Substitutions in a minibinder against a bacterial ArsR/SmtB family transcription factor

The target was a bacterial metalloregulator of the ArsR/SmtB family of transcription factors.

Target sequence: MESKCCVNQENVDIVRDELYADHEIAEIADIFKILGDPTRMRIVAALQIRELCVGDLAALMEISQSGVSHQLRLLKQKRIVKSRREGKTMVYSLDDHHVVDIIKTTANHVRHEE

Starting binder sequence: SREARIRRRYAIAKAIDSEVVKTKPKDAPKEIGQLGFELWYAIDYYQEAIEEDDDAAFDRVISLYQRYLVALAEYYQ

Computed backbone of the complex, before any changes:
Amino acid sequence: MESKCCVNQENVDIVRDELYADHEIAEIADIFKILGDPTRMRIVAALQIRELCVGDLAALMEISQSGVSHQLRLLKQKRIVKSRREGKTMVYSLDDHHVVDIIKTTANHVRHEE
Amino acid sequence: SREARIRRRYAIAKAIDSEVVKTKPKDAPKEIGQLGFELWYAIDYYQEAIEEDDDAAFDRVISLYQRYLVALAEYYQ
């Protein structure tokens, strides 16, 4: 048999028919791009442990409340985090259970755990 | 109507948020940066319970926006 990699059009056609739509691919990639920032990831990981207010996050992250709010605006826009009133303050938590699963699986991979 | 008022106020708060994002200087002075944060927080607070039609929360958004505009005008002279 020849050594070069041959195109199997049947395989290509099957995959094309079953692949995510282009806009779905873009949306999935965008989520990973958003999570791919260490500052944003630290915020998301903290919220996975406990819901927190902006003051808590600013203290934890050692950045300004303005800096935290910038990150939270983006994360809320993408529905990765949500907010609720607690008295006169806002508390933030993870919105999407699937994001929690992604982070856990990725952390296990990084640790080489099964 | 109450529904029309709520819809109008929601749109106003959203427009204010968008305008602050567009107009905030990159290296904003501390005052403008702090007002921008407080405004975002107040808008988030107001919009989270939009059905309550919280007058005080909406008034705070408007007051903070007015202060933001004054600070911005002073920044540009």

Nothing was measured in a laboratory; every structure and every outcome here was computed.

1. The first variant, D44→L/A49→L, placed two leucines in the binder's second helix. The starting design could not be placed reliably on the target, so neither original residue had known partners. With these substitutions, the target was predicted to find the binder a looser partner. The position of the binder remained uncertain, leaving no contacts to explain the decline, and the starting design stayed the running best.

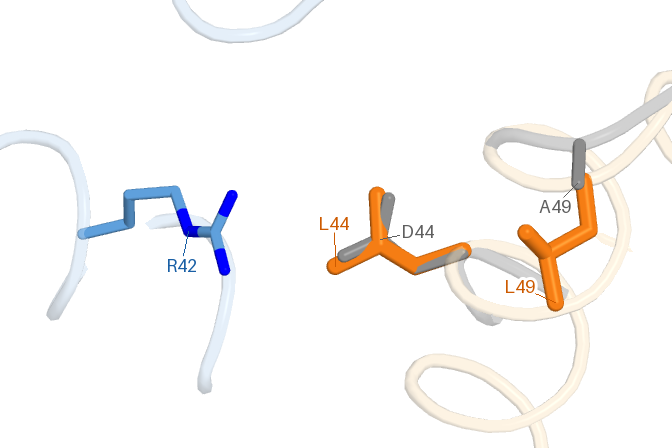
D44→L/A49→L near target R42, with the old binder laid onto the new pose, old side chains in gray, new ones in orange and target residues in blue. Here and below, any dashes link polar atoms that lie close in one sampled model; some don't hold up in repeat predictions, and the text doesn't count them.

2. E48→N exchanged a glutamate in the second helix, also without known partners, for a shorter, neutral amide. Predicted affinity stayed about where it was. N48 hydrogen-bonded to target S83 and lay against target R84 and M90, all on strands, but these contacts brought no clear advantage and the substitution was not kept.

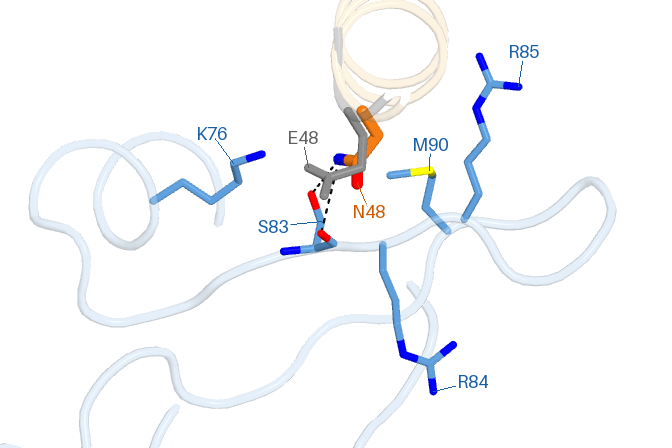
E48→N with target K76, S83, R84, R85 and M90.

3. D17→Q removed a negative charge from the first helix, where the aspartate's contacts were unresolved. The variant was expected to bind less tightly than the running best. It had no dependable placement either, so the cause could not be traced, and D17 was retained.

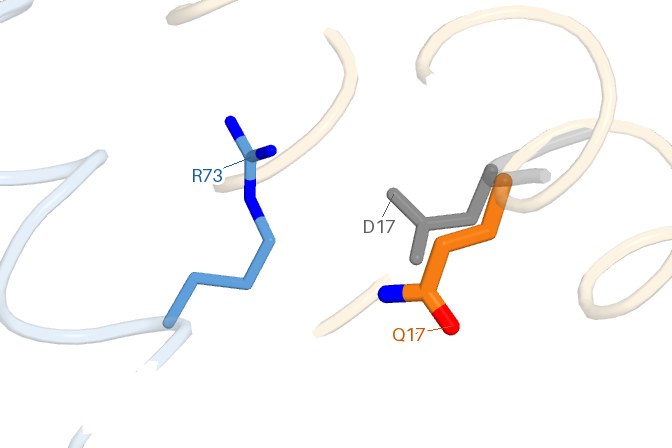
D17→Q with target R73.

4. Y41→W enlarged an aromatic residue of the second helix whose partners were likewise undefined. Taken on its own, it appeared to disfavor binding in the prediction. The larger ring produced no settled complex from which to infer a reason, and it was discarded.

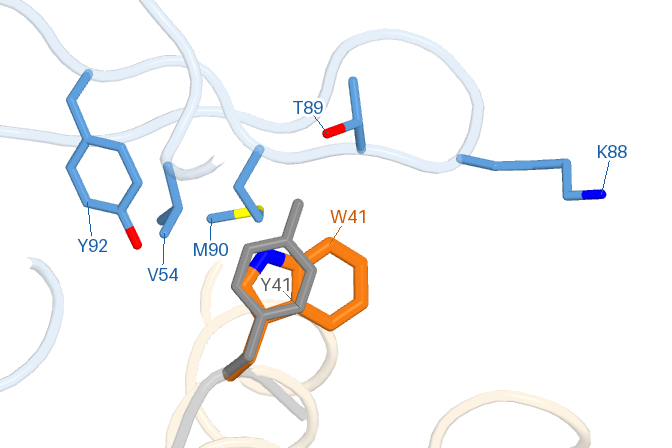
Y41→W with target V54, K88, T89, M90 and Y92.

5. G33→V/Y46→F/E52→Q altered three second-helix residues with no established contacts, adding a branched side chain, removing a hydroxyl and neutralizing an acid. The target was predicted to hold this binder more loosely. Its placement was still unresolved, no single substitution could be blamed, and none was kept.

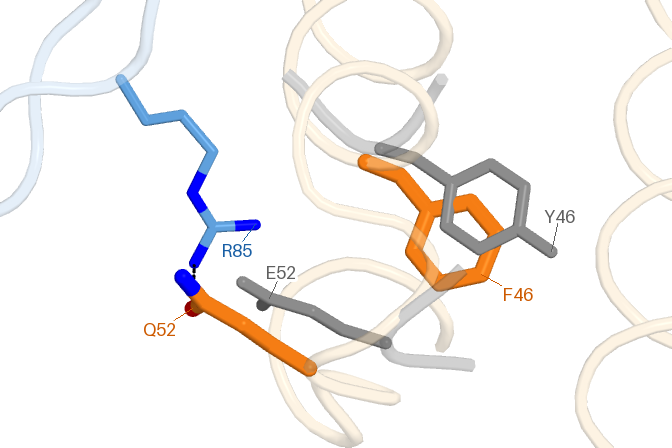
E52→Q and Y46→F with target R85.

6. K24→Y/A49→G put an aromatic ring in the loop after the first helix and removed a methyl group from the second helix, both at sites without assigned partners. Predicted affinity increased, and this variant became the running best. The binder now had a defined position, with Y24 against target H70 and G49 just grazing target R85. The tyrosine may have supplied a useful ring contact, or the glycine may have made room for the arginine, but the two were not tested separately.

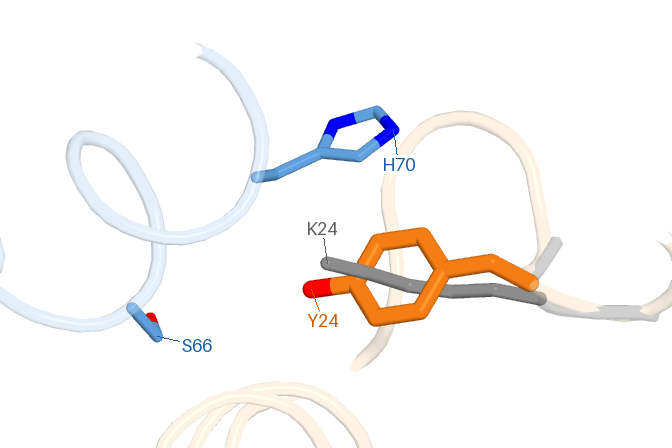
K24→Y with target S66 and H70, the old binder laid onto the new pose.

7. F37→D replaced a second-helix phenylalanine that rested against target V54, Q65, S66 and S69, all helical residues. The variant was expected to bind less tightly than the running best. D37 offered only a hydrogen bond to target S69. Elsewhere, binder Y41 reached target R85, E48 traded its packing against target R84 and R85 for a salt bridge with R85, and D44 lost its hydrogen bond to target Y92. A small, charged side chain probably could not replace the surface covered by the ring, and F37 was retained.

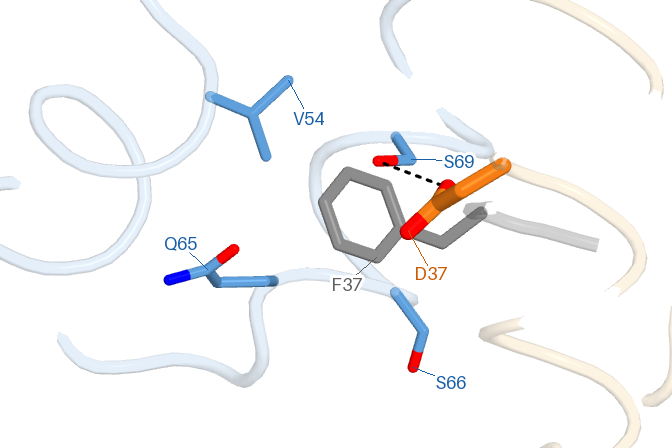
F37→D with target V54, Q65, S66 and S69.

8. G33→Q/Y45→Q introduced two glutamines into the second helix. G33 had only brushed target S66, whereas Y45 had lain against target R85, K88 and M90 and hydrogen-bonded to R85 through both backbone and side chain. Taken together, the substitutions appeared to disfavor modelled binding. The binder no longer had a reliable position. Loss of the well-connected tyrosine was a plausible cause, although crowding at position 33 could not be excluded, and neither change was kept.

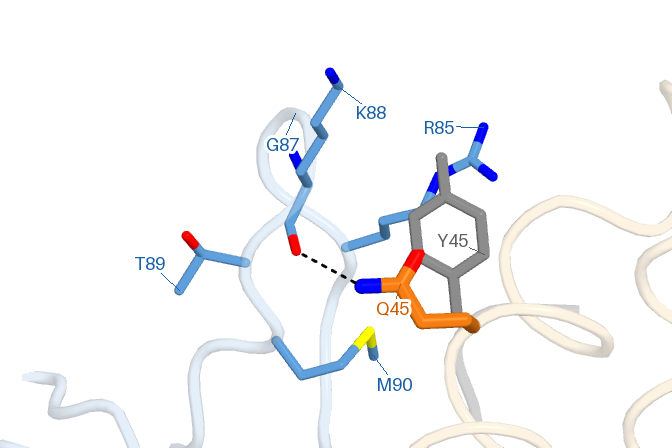
Y45→Q with target R85, G87, K88, T89 and M90.

9. Y41→E put an acid in place of the tyrosine that lay against target T89 and M90 and hydrogen-bonded to the M90 backbone. With this substitution, the target was predicted to find the binder a tighter partner. E41 still touched M90 and formed a hydrogen bond with target Y92, while binder D44 gained one to target S83 and F37 lost contact with target S66. Since tryptophan had fared worse here, albeit in the starting design, the site seemed to prefer a slender hydrogen-bond acceptor to a bulky ring. E41 was carried forward.

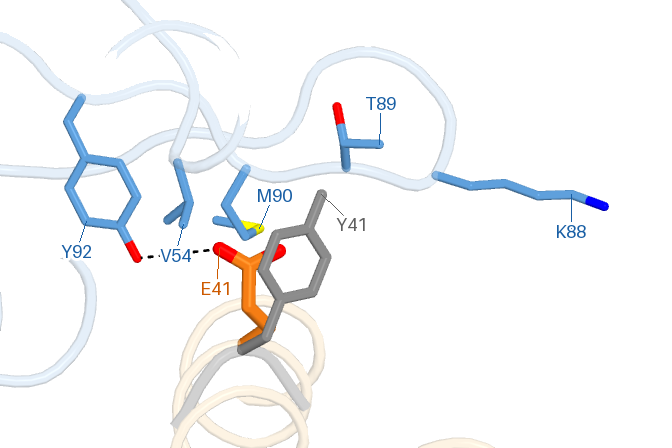
Y41→E with target V54, K88, T89, M90 and Y92.

10. G49→N added a polar side chain where glycine had made only glancing contact with target R85. Computed affinity decreased. N49 found no lasting partner, and the binder shifted: F37 left target V54, Q65 and S69, while binder S18 reached target Q77 and V21 reached target H70 and L74. The asparagine may have been too large for the close approach to R85, in keeping with the earlier variants carrying leucine or alanine here. G49 remained.

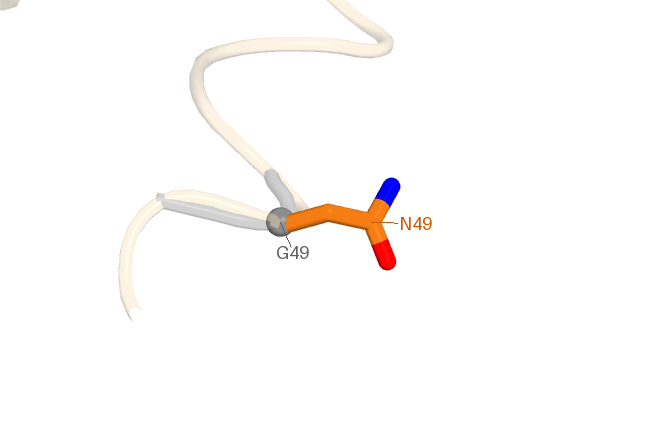
G49→N, with the old binder laid onto the new pose and no target residue near enough to draw.

11. V21→L/W40→F changed two residues facing the same target helix. V21, in the binder's first helix, had touched target R73 and Q77, and W40, in the second, had covered target S69, H70 and R73. The variant was expected to bind less tightly than the running best. L21 added target L74 to its contacts, but F40 kept only R73. The smaller ring's reduced reach seemed the likelier cause, though this pairing could not establish it, and the variant was dropped.

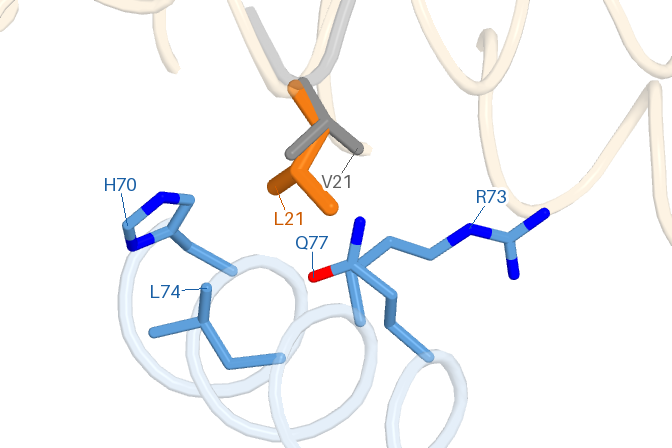
V21→L with target H70, R73, L74 and Q77.

12. Y45→W enlarged the ring that, in the running best, lay against target R85 and M90 while its backbone hydrogen-bonded to R85. Taken on its own, the substitution appeared to favor binding in the model. W45 preserved those interactions and also reached K88 in the target's loop. The broad indole probably made a better surface for the methionine and the long arginine and lysine side chains, and it joined the running best.

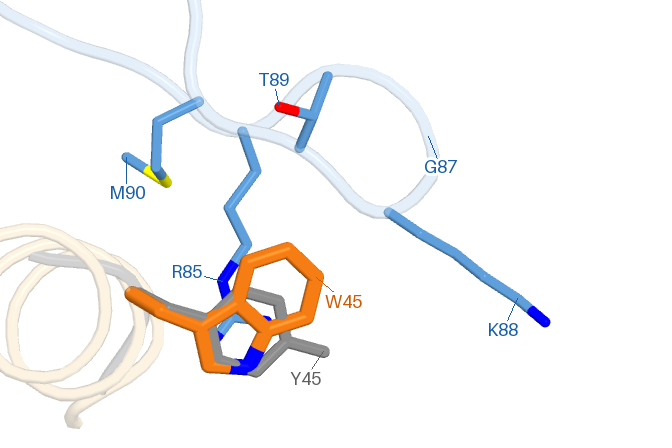
Y45→W with target R85, G87, K88, T89 and M90.

13. F37→S/W40→Q made two aromatic residues polar. F37 had contacted target V54, Q65 and S69, and W40 target S69, H70 and R73. The target was predicted to find this binder a far looser partner. S37 touched target S66, Q40 touched S69 and R73, both hydrogen-bonded to S69, and Q40 also bonded to target Y92. Binder V20, G36 and E48 gained contacts, but E41 lost target M90 and Y92, and D44 lost its salt bridge with target R73. The new hydrogen bonds apparently could not make up for the missing rings and the disturbance of their neighbors. Both aromatics were retained.

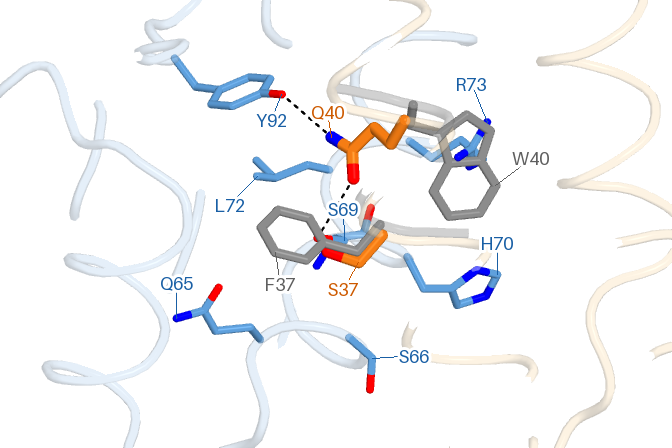
W40→Q and F37→S with target Q65, S66, S69, H70, L72, R73 and Y92.

14. E52→N shortened and neutralized a second-helix glutamate that formed a salt bridge with target R85. Predicted affinity fell sharply. N52 scarcely reached the arginine, and the hydrogen bond between binder E41 and target Y92 also disappeared. The charge pair probably anchored this end of the helix and helped align residues farther along it, so E52 stayed.

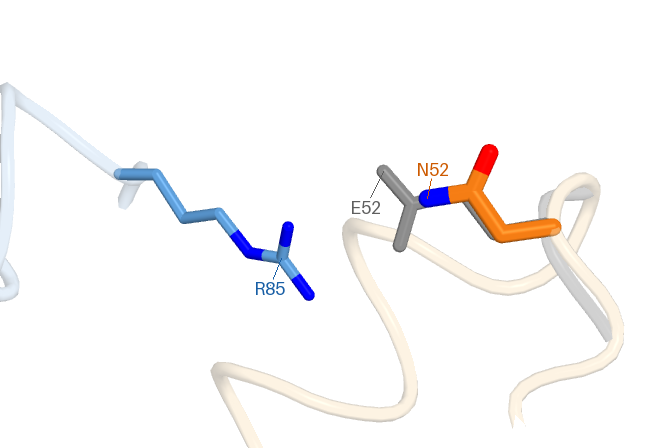
E52→N with target R85.

15. W40→F was next made alone, replacing the indole that spanned target S69, H70 and R73. The variant was expected to bind less tightly than the running best. F40 again contacted only R73, suggesting that aromatic character was not enough without tryptophan's breadth. This substitution could therefore have accounted for the decline in variant 11, and W40 was retained.

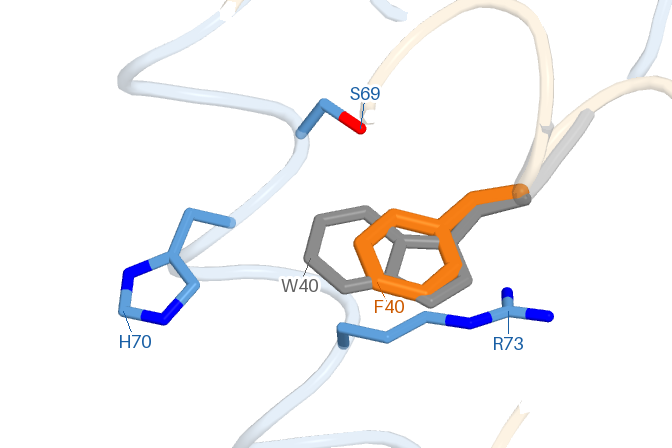
W40→F with target S69, H70 and R73.

16. V21→L/E48→N/R67→A changed one residue in each helix. V21 had touched target R73 and Q77, E48 had lain against target R84 and R85, and R67 had no persistent target contact. Taken together, the substitutions appeared to favor predicted binding, and all three were kept. L21 extended to target L74, N48 rested against target M90, and A67 stayed clear of the target. The added hydrophobic contact of leucine was a plausible contributor, particularly as E48→N alone had been neutral in the starting design, but the gain could not be assigned to one substitution.

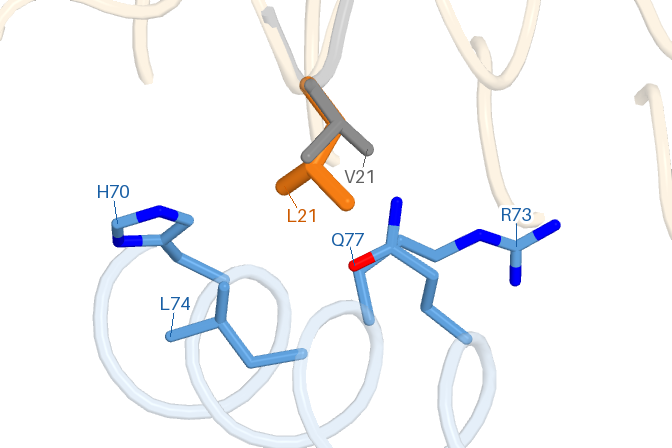
V21→L with target H70, R73, L74 and Q77.

Variant 16 was the best design overall. It carried V21→L/K24→Y/Y41→E/Y45→W/E48→N/A49→G/R67→A, had a confidently modelled interface, and was predicted to bind far better than the starting design.

Final binder sequence: SREARIRRRYAIAKAIDSEVLKTYPKDAPKEIGQLGFELWEAIDWYQNGIEEDDDAAFDRVISLYQAYLVALAEYYQ

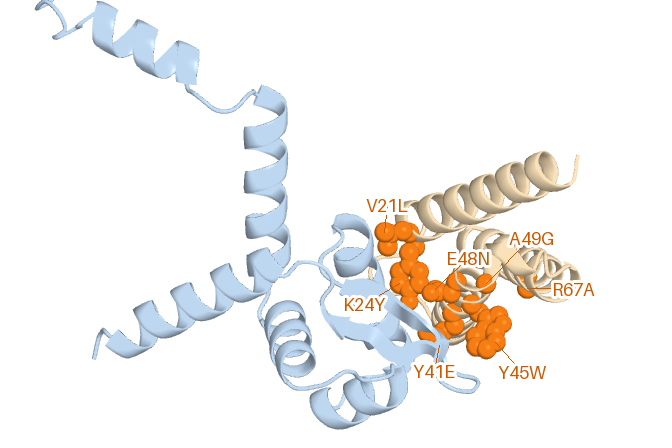
The whole final complex, with the target in pale blue, the binder in pale orange and side chains that differ from the start as orange spheres.

The predictions favored a binder whose second helix carried most of the interface, with large aromatic residues at three positions: F37 against target V54, Q65 and S69, W40 across target S69, H70 and R73, and W45 against target R85, K88 and M90. Acids complemented these rings. Binder E52 paired with target R85, and E41 hydrogen-bonded to target Y92. In the final model, binder D44 formed salt bridges with target R73 and K76 and hydrogen bonds with S83 and Y92, while binder D17 also paired with R73, which may in hindsight explain the declines in variants 1 and 3. Binder L21 near target L74, Y24 against target H70 and N48 against target M90 completed the interface, though their benefit appeared only in combinations.

The predictions argued against shrinking W40, replacing the interface rings at binder positions 37, 40 and 45 with polar side chains, and removing the acids at 17, 44 and especially 52. They also disfavored a bulky ring at 41 and leaned toward glycine at 49. Both variants that replaced binder G33 fared worse, although neither isolated that change.